# Shaping a nanobody to fit an XRE family antidote protein

A phenylalanine sits on one of the target's helices, with acidic side chains a turn away and an isoleucine next door. This mix of oily and charged surface belongs to the plasmid maintenance system antidote protein, XRE family, from Paludibacter propionicigenes. Everything said here about structure and binding comes from computational prediction, not measurement.

Target sequence: METFANNIIPFSPTHSGEILRDEIEFINISQRKLATQMGVSYTALNEILNLKRSVSVEFALRVEAVLGLEAEMLMNMQSRYNIQIARTDKTSMQQINRIDSVI

Starting nanobody: QVQLVESGGGLVQAGGSLRLSCAASGIISNFGLLAWYRQDPGKQRALVARIFNVDLPDYDDSVKGRFTISRDNAKNTVHLQMNSLKPEDTAVYYCNAVRLFKREDYWGQGTQVTVSS

Here is the predicted structure of the unmutated complex.
């Protein structure tokens, strides 16, 4: 993640799948072996690692059980990411802004 | 801070067995990866066996079927059962614990294993 003082690069929240991808690479375990140990499908793990799916509470707890990464940390990171992405969705923000304008 | 203390090394005849133990001063369930490494003189430490927070061992090919790694989170210990020892298993063996994400790793002092022919 890079920040430039003279350019507008939004502070990008980290999808918790990015952390998992980095740790899997660090310990050099295959995605299939990790998925088997977590008791999840290869597809579910792969989609999270490619940032196509959010980390759920159950998935985070399975990561914690196998890798010792704190489930709460992963969920906090995912929640921050999900909120940031939602704020860029014009349809959702239009509805929410109507609430704000009443007050 | 976690301190790791190995024990169980020594001199053994080829074909014999040793059980290495590693006692941790802290809670090891917080570490996603526990391992045993070996070091030959003048060389880098090489992975012998590792075990994740669940009972999932992974072994170097040269020790498969002869060595068994285990962890006991309640006792904060990790063990390496070494069977059918060969002279080429002679080395200093180190206990290692890795806290993932933070990339913190801890090492014991090492224990000498010597296998005589």

Numbering runs sequentially along each chain, not by an antibody scheme. At the start, the nanobody's CDR2 loop lies against target V66 and L67, while CDR3 covers target F26 and pairs with target E23. All changes are in the nanobody, and each variant is compared with the template, the best design so far.

Variant 1. Problem: What comes of G to N at position 32 in CDR1, with N to I at 53 and V to N at 54 in CDR2? Solution: The variant is far more likely to bind, by the model, and becomes the template. G32 only grazes the target, whereas N32 hydrogen-bonds to the backbone of target L67. I53 keeps the backbone hydrogen bond to target V66 and adds packing against V66, L67 and G68. Position 54 shifts from target V66 to A65. A closer fit to this stretch probably helps, though the changes share the credit.

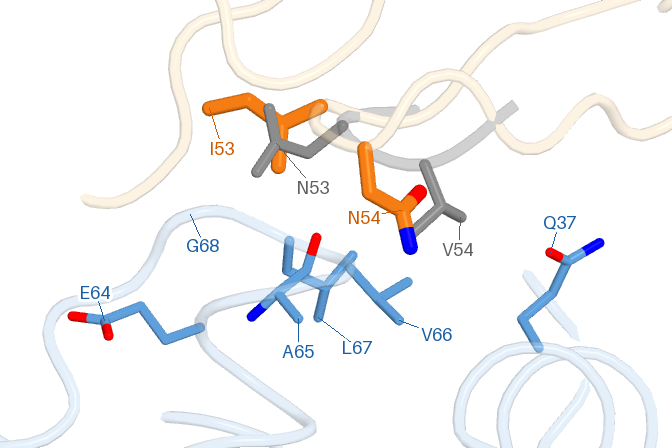
Changes at 53 (N to I) and 54 (V to N) near target A65 to G68, with old side chains gray, new ones orange and target residues blue. These views use one predicted model apiece and draw its polar contacts as dashes; the text follows the consensus of the predictions, so the two can differ.

Variant 2. Problem: Does I to L at position 28 in CDR1 matter? Solution: Expected affinity is about the same, so the template stays. Neither side chain makes lasting contact with the target.

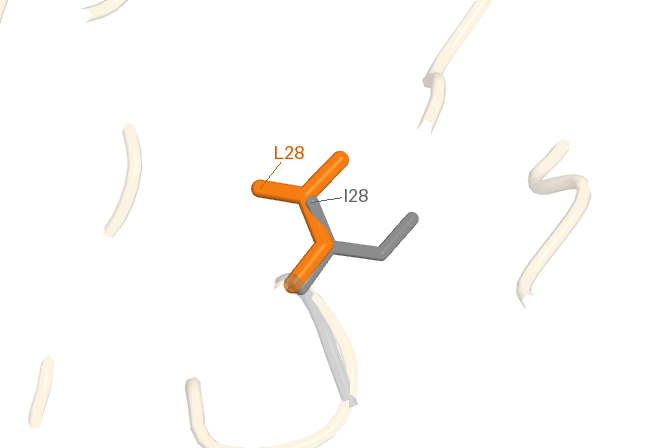
I to L at 28, with no target residue close enough to draw.

Variant 3. Problem: What about I to M at position 53, with F to L at 101 and R to K at 103 in CDR3? Solution: This is expected to reduce affinity sharply. The model cannot place the variant reliably, so its contacts are unknown. In the template, I53 rests on target V66 to G68, F101 on target M73, and R103 pairs with target E23. Any of these could be disturbed.

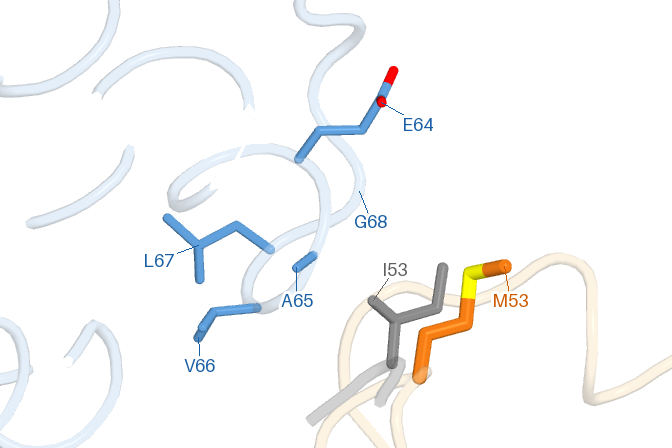
I to M at 53, overlaid on the template's pose near target V66 to G68.

Variant 4. Problem: How do I to T at position 53, N to L at 54 and R to G at 103 fare? Solution: By the model, binding is far less likely. No dependable pose emerges. Threonine offers less oily surface to target L67, and glycine cannot form the salt bridge to target E23, so several causes are plausible.

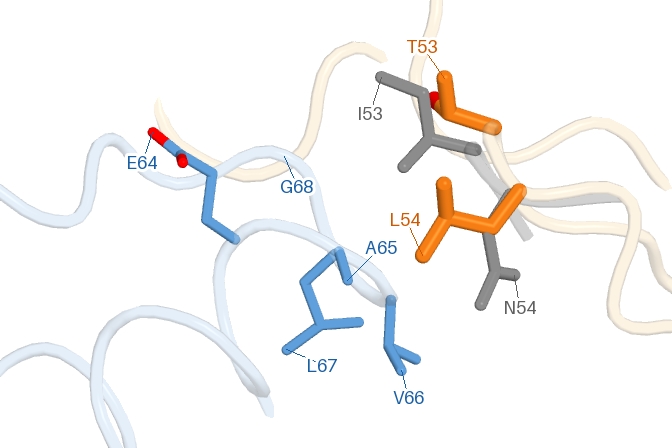
I to T at 53 and N to L at 54, overlaid on the template's pose near target A65 to G68.

Variant 5. Problem: What follows from I to M at position 53, N to D at 54 and P to T at 57, all in CDR2? Solution: A large drop in affinity is expected. M53 keeps its backbone bond and touches target G68, but no longer packs against V66 and L67. D54 gains a backbone bond to target A65, and T57 retains proline's to target Q37. The lost packing may outweigh the gain, though no change is isolated.

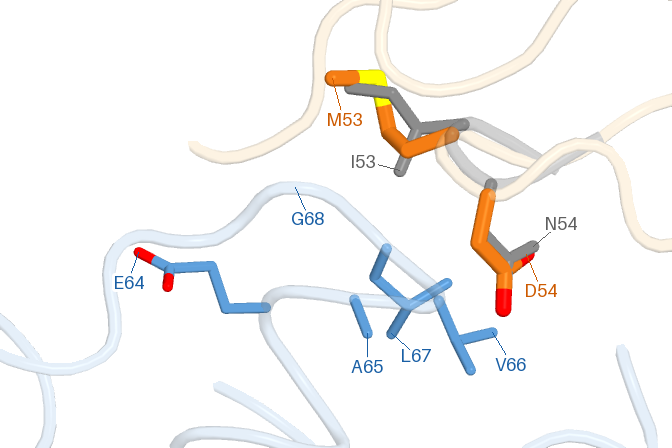
I to M at 53 and N to D at 54, beside target A65 to G68.

Variant 6. Problem: And I to G at position 53, N to V at 54 and L to I at 56? Solution: The model finds this much less likely to bind. It yields no trustworthy pose. L56 only brushes target Q37, so the likelier cost is at 53, where glycine leaves no side chain to cover target L67.

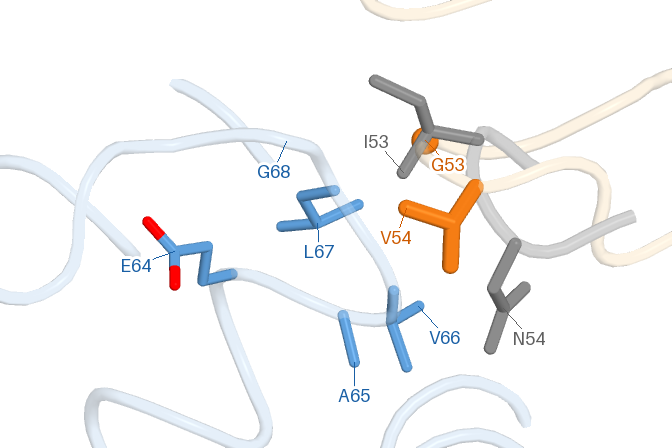
I to G at 53 and N to V at 54, near target A65 to G68.

Variant 7. Problem: What happens in CDR3 with F to L at position 101, R to K at 103 and D to S at 105? Solution: The changes are expected to enhance affinity and are carried forward. L101 keeps the backbone bond to target E23 and packs against target L69 as well as M73. K103 forms salt bridges with target D22 and E23, where arginine paired only with E23. S105, like aspartate, grazes target F26, but removes a negative charge near an acidic helix. Variant 3 shares the first two changes, which casts suspicion on its M53.

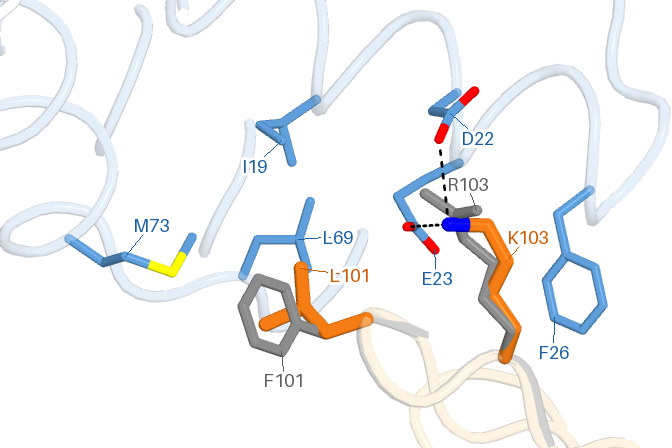
F to L at 101 and R to K at 103, with target D22, E23, F26, L69 and M73.

Variant 8. Problem: What does I to F at position 53 do alone? Solution: Binding becomes more likely, by the model, and this is the new template. F53 keeps the backbone bond to target V66 and packs on L67 and G68. Its flat ring may suit the surface left open by that glycine. The contacts alone do not explain the gain, since packing on V66 and P57's bond to target Q37 both disappear.

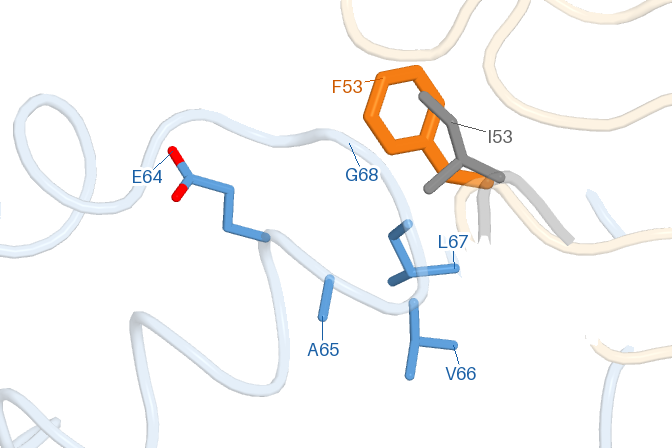
I to F at 53, beside target V66, L67 and G68.

Variant 9. Problem: How about L to V at position 33 in CDR1, F to M at 53 and L to G at 56? Solution: Together they are expected to reduce affinity greatly. The placement is too uncertain to read. Valine may fall short of target I27, which L33 packs against, and methionine again appears at 53 in a much weaker prediction.

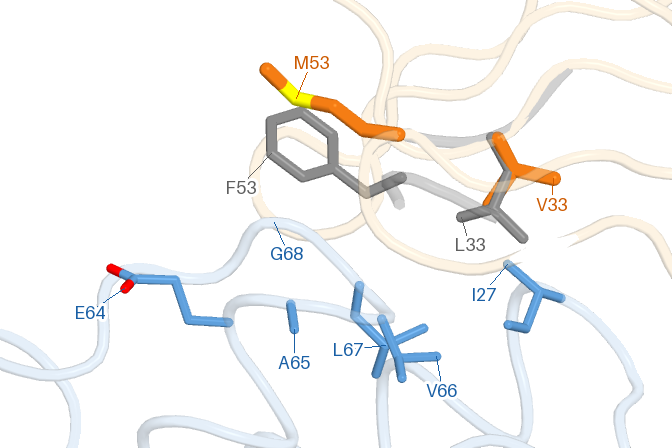
F to M at 53 and L to V at 33, overlaid on the template's pose near target I27, L67 and G68.

Variant 10. Problem: What is the effect of F to T at position 53 by itself? Solution: The variant is far less likely to bind, by the model. No reliable pose remains, and here one change is responsible. A small polar side chain presumably cannot replace the ring over target L67 and G68.

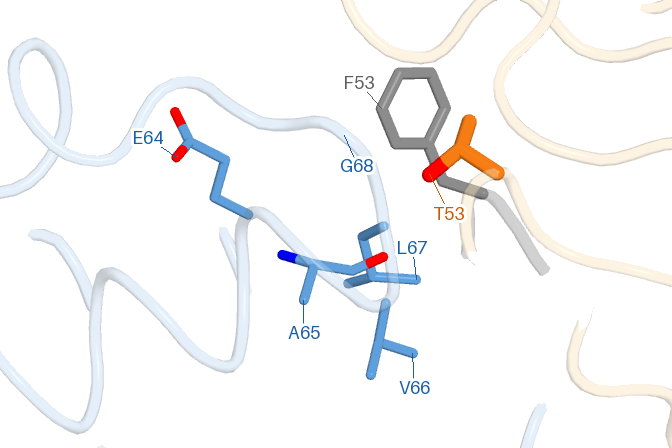
F to T at 53, overlaid on the template's pose near target V66 to G68.

Variant 11. Problem: What do F to W at position 53, N to Q at 54 and P to Y at 57 bring? Solution: They are expected to reduce affinity. W53 keeps the ring's contacts and reaches target A65, while Y57 gains a backbone bond to target Q37. However, Q54 loses asparagine's packing on target V66, and R50 loses its hydrogen bond to the backbone of target I27. The extra bulk may shift CDR2.

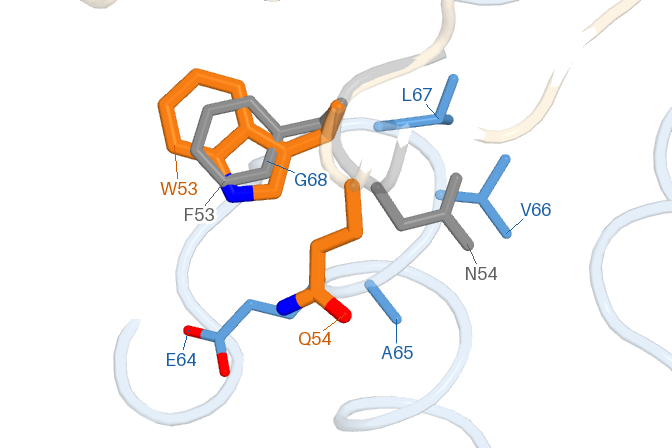
F to W at 53 and N to Q at 54, beside target A65 to G68.

Variant 12. Problem: What results from R to K at position 50 and D to G at 58 in CDR2, with L to F at 100 in CDR3? Solution: Expected affinity falls steeply. The model settles on no convincing pose. Glycine removes the salt bridge to target K33, lysine may miss the backbone of target I27, and phenylalanine may crowd leucine's place among target E23, L67 and L69.

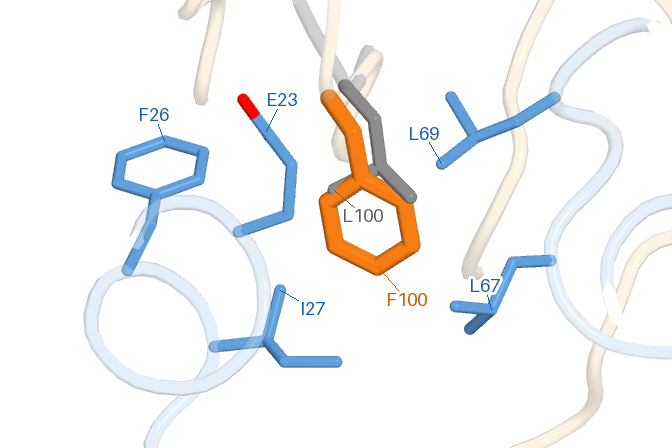
L to F at 100, overlaid on the template's pose near target E23, F26, L67 and L69.

Variant 13. Problem: Does S to M at position 105 make a difference? Solution: The variant is about as likely to bind, by the model, and is not kept. Methionine packs on target F26, which serine only brushes, so an added contact need not improve a design.

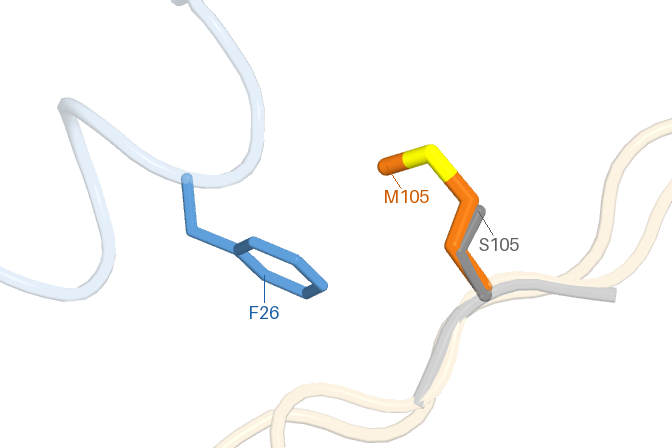
S to M at 105, beside target F26.

Variant 14. Problem: What about L to V at position 33, L to G at 56 and P to T at 57? Solution: This is expected to reduce affinity greatly. The nanobody adopts a different pose. V33 loses leucine's contact with target I27, while 56 and 57 leave target Q37 to graze the region from P10 to T14. The original residues may help hold the loops in shape.

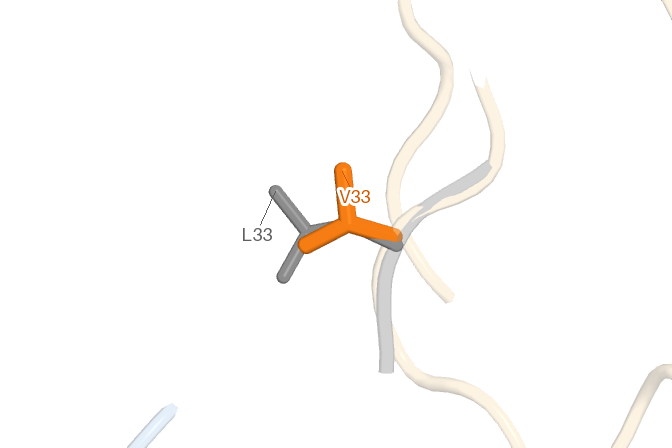
L to V at 33, with the template overlaid on the new pose and no target residue close enough to draw.

Variant 15. Problem: How do N to S at position 32, F to Y at 52 in CDR2 and P to G at 57 fare? Solution: By the model, binding is much less likely. Y52 retains phenylalanine's packing on target I29, Q37, V66 and L67, and 57 still skims Q37. The shorter S32 loses the hydrogen bonds to the backbone of target L67 and G68, and L101 lets go of target E23 and M73. These losses are plausible causes.

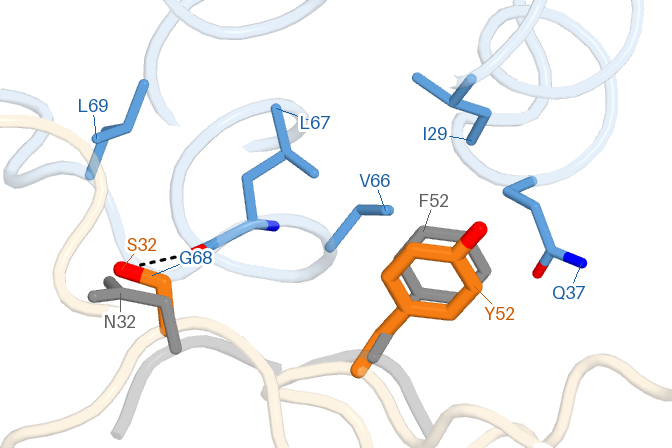
F to Y at 52 and N to S at 32, with target I29, Q37 and V66 to G68.

Variant 16. Problem: What follows from L to D at position 33, R to L at 50 and F to I at 52? Solution: A large loss of affinity is expected. No credible pose is found. Aspartate would put charge against oily target I27, leucine cannot make arginine's bond to that residue's backbone, and isoleucine offers less surface than the ring.

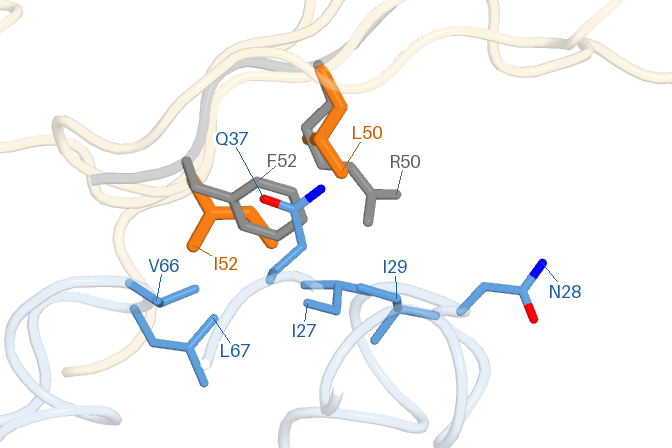
F to I at 52 and R to L at 50, overlaid on the template's pose near target I27, I29, V66 and L67.

Variant 17. Problem: What does F to R at position 52 do alone? Solution: It makes binding far less likely, by the model. The pose becomes unreliable. F52 sits among target I29, V66 and L67, a hydrophobic setting that probably cannot accommodate a positive charge.

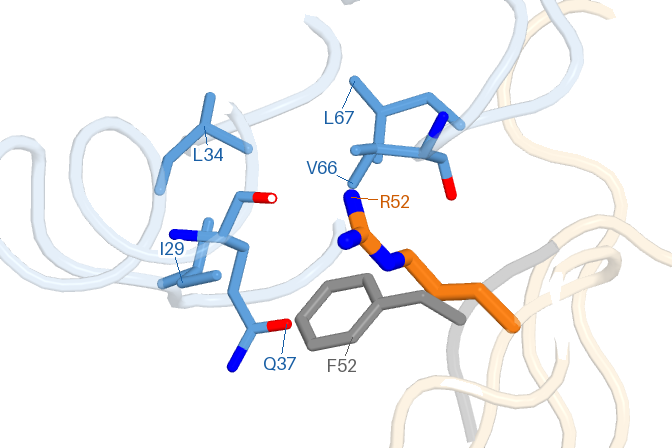
F to R at 52, overlaid on the template's pose near target I29, Q37, V66 and L67.

Variant 18. Problem: What comes of P to V at position 57, L to S at 101 and E to D at 104 in CDR3? Solution: These are expected to reduce affinity sharply. The model gives no dependable placement. P57 and E104 hardly meet the target, so suspicion falls mainly on serine, a poor substitute for leucine against target L69 and M73.

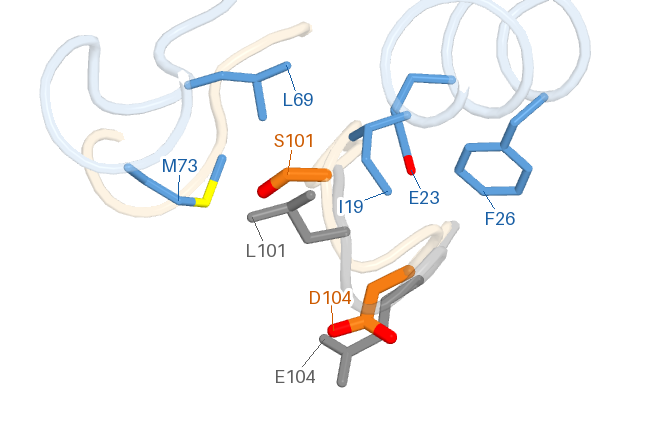
L to S at 101 and E to D at 104, overlaid on the template's pose near target E23, F26, L69 and M73.

The best design overall is variant 8, which also carries the changes from variants 1 and 7. It has a confidently predicted interface and is far more likely to bind than the start, by the model.

Final nanobody: QVQLVESGGGLVQAGGSLRLSCAASGIISNFNLLAWYRQDPGKQRALVARIFFNDLPDYDDSVKGRFTISRDNAKNTVHLQMNSLKPEDTAVYYCNAVRLLKKESYWGQGTQVTVSS

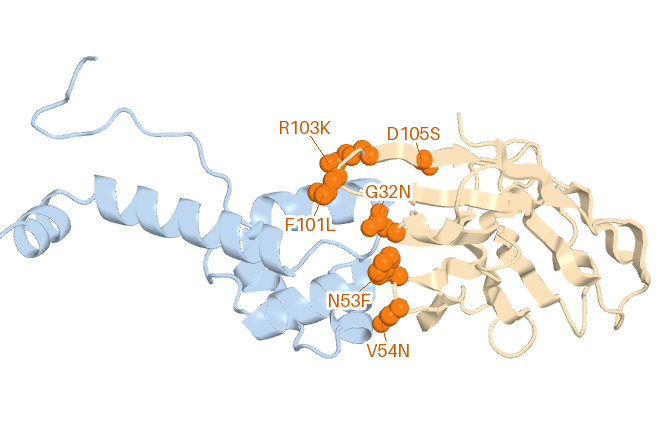
The final complex, with the target pale blue, the nanobody pale orange and side chains that differ from the start as orange spheres.

The predictions favor a binder that covers the target's hydrophobic patches and hydrogen-bonds to the backbone beside them. The clearest preferences are for phenylalanine at nanobody position 52, among target I29, V66 and L67, and at 53, over target L67 and G68. Leucines at 33, 100 and 101 cover target I27, L67, L69 and M73. Around them, nanobody N32, R50 and N54 bond to the target's backbone, D58 pairs with target K33, and K103 with target E23, though none of these is tested alone. Positions 28 and 105 tolerate the single changes tried. The predictions argue against arginine at 52 and threonine at 53 and, less directly, against methionine at 53 or smaller side chains at 32, 33 and 101.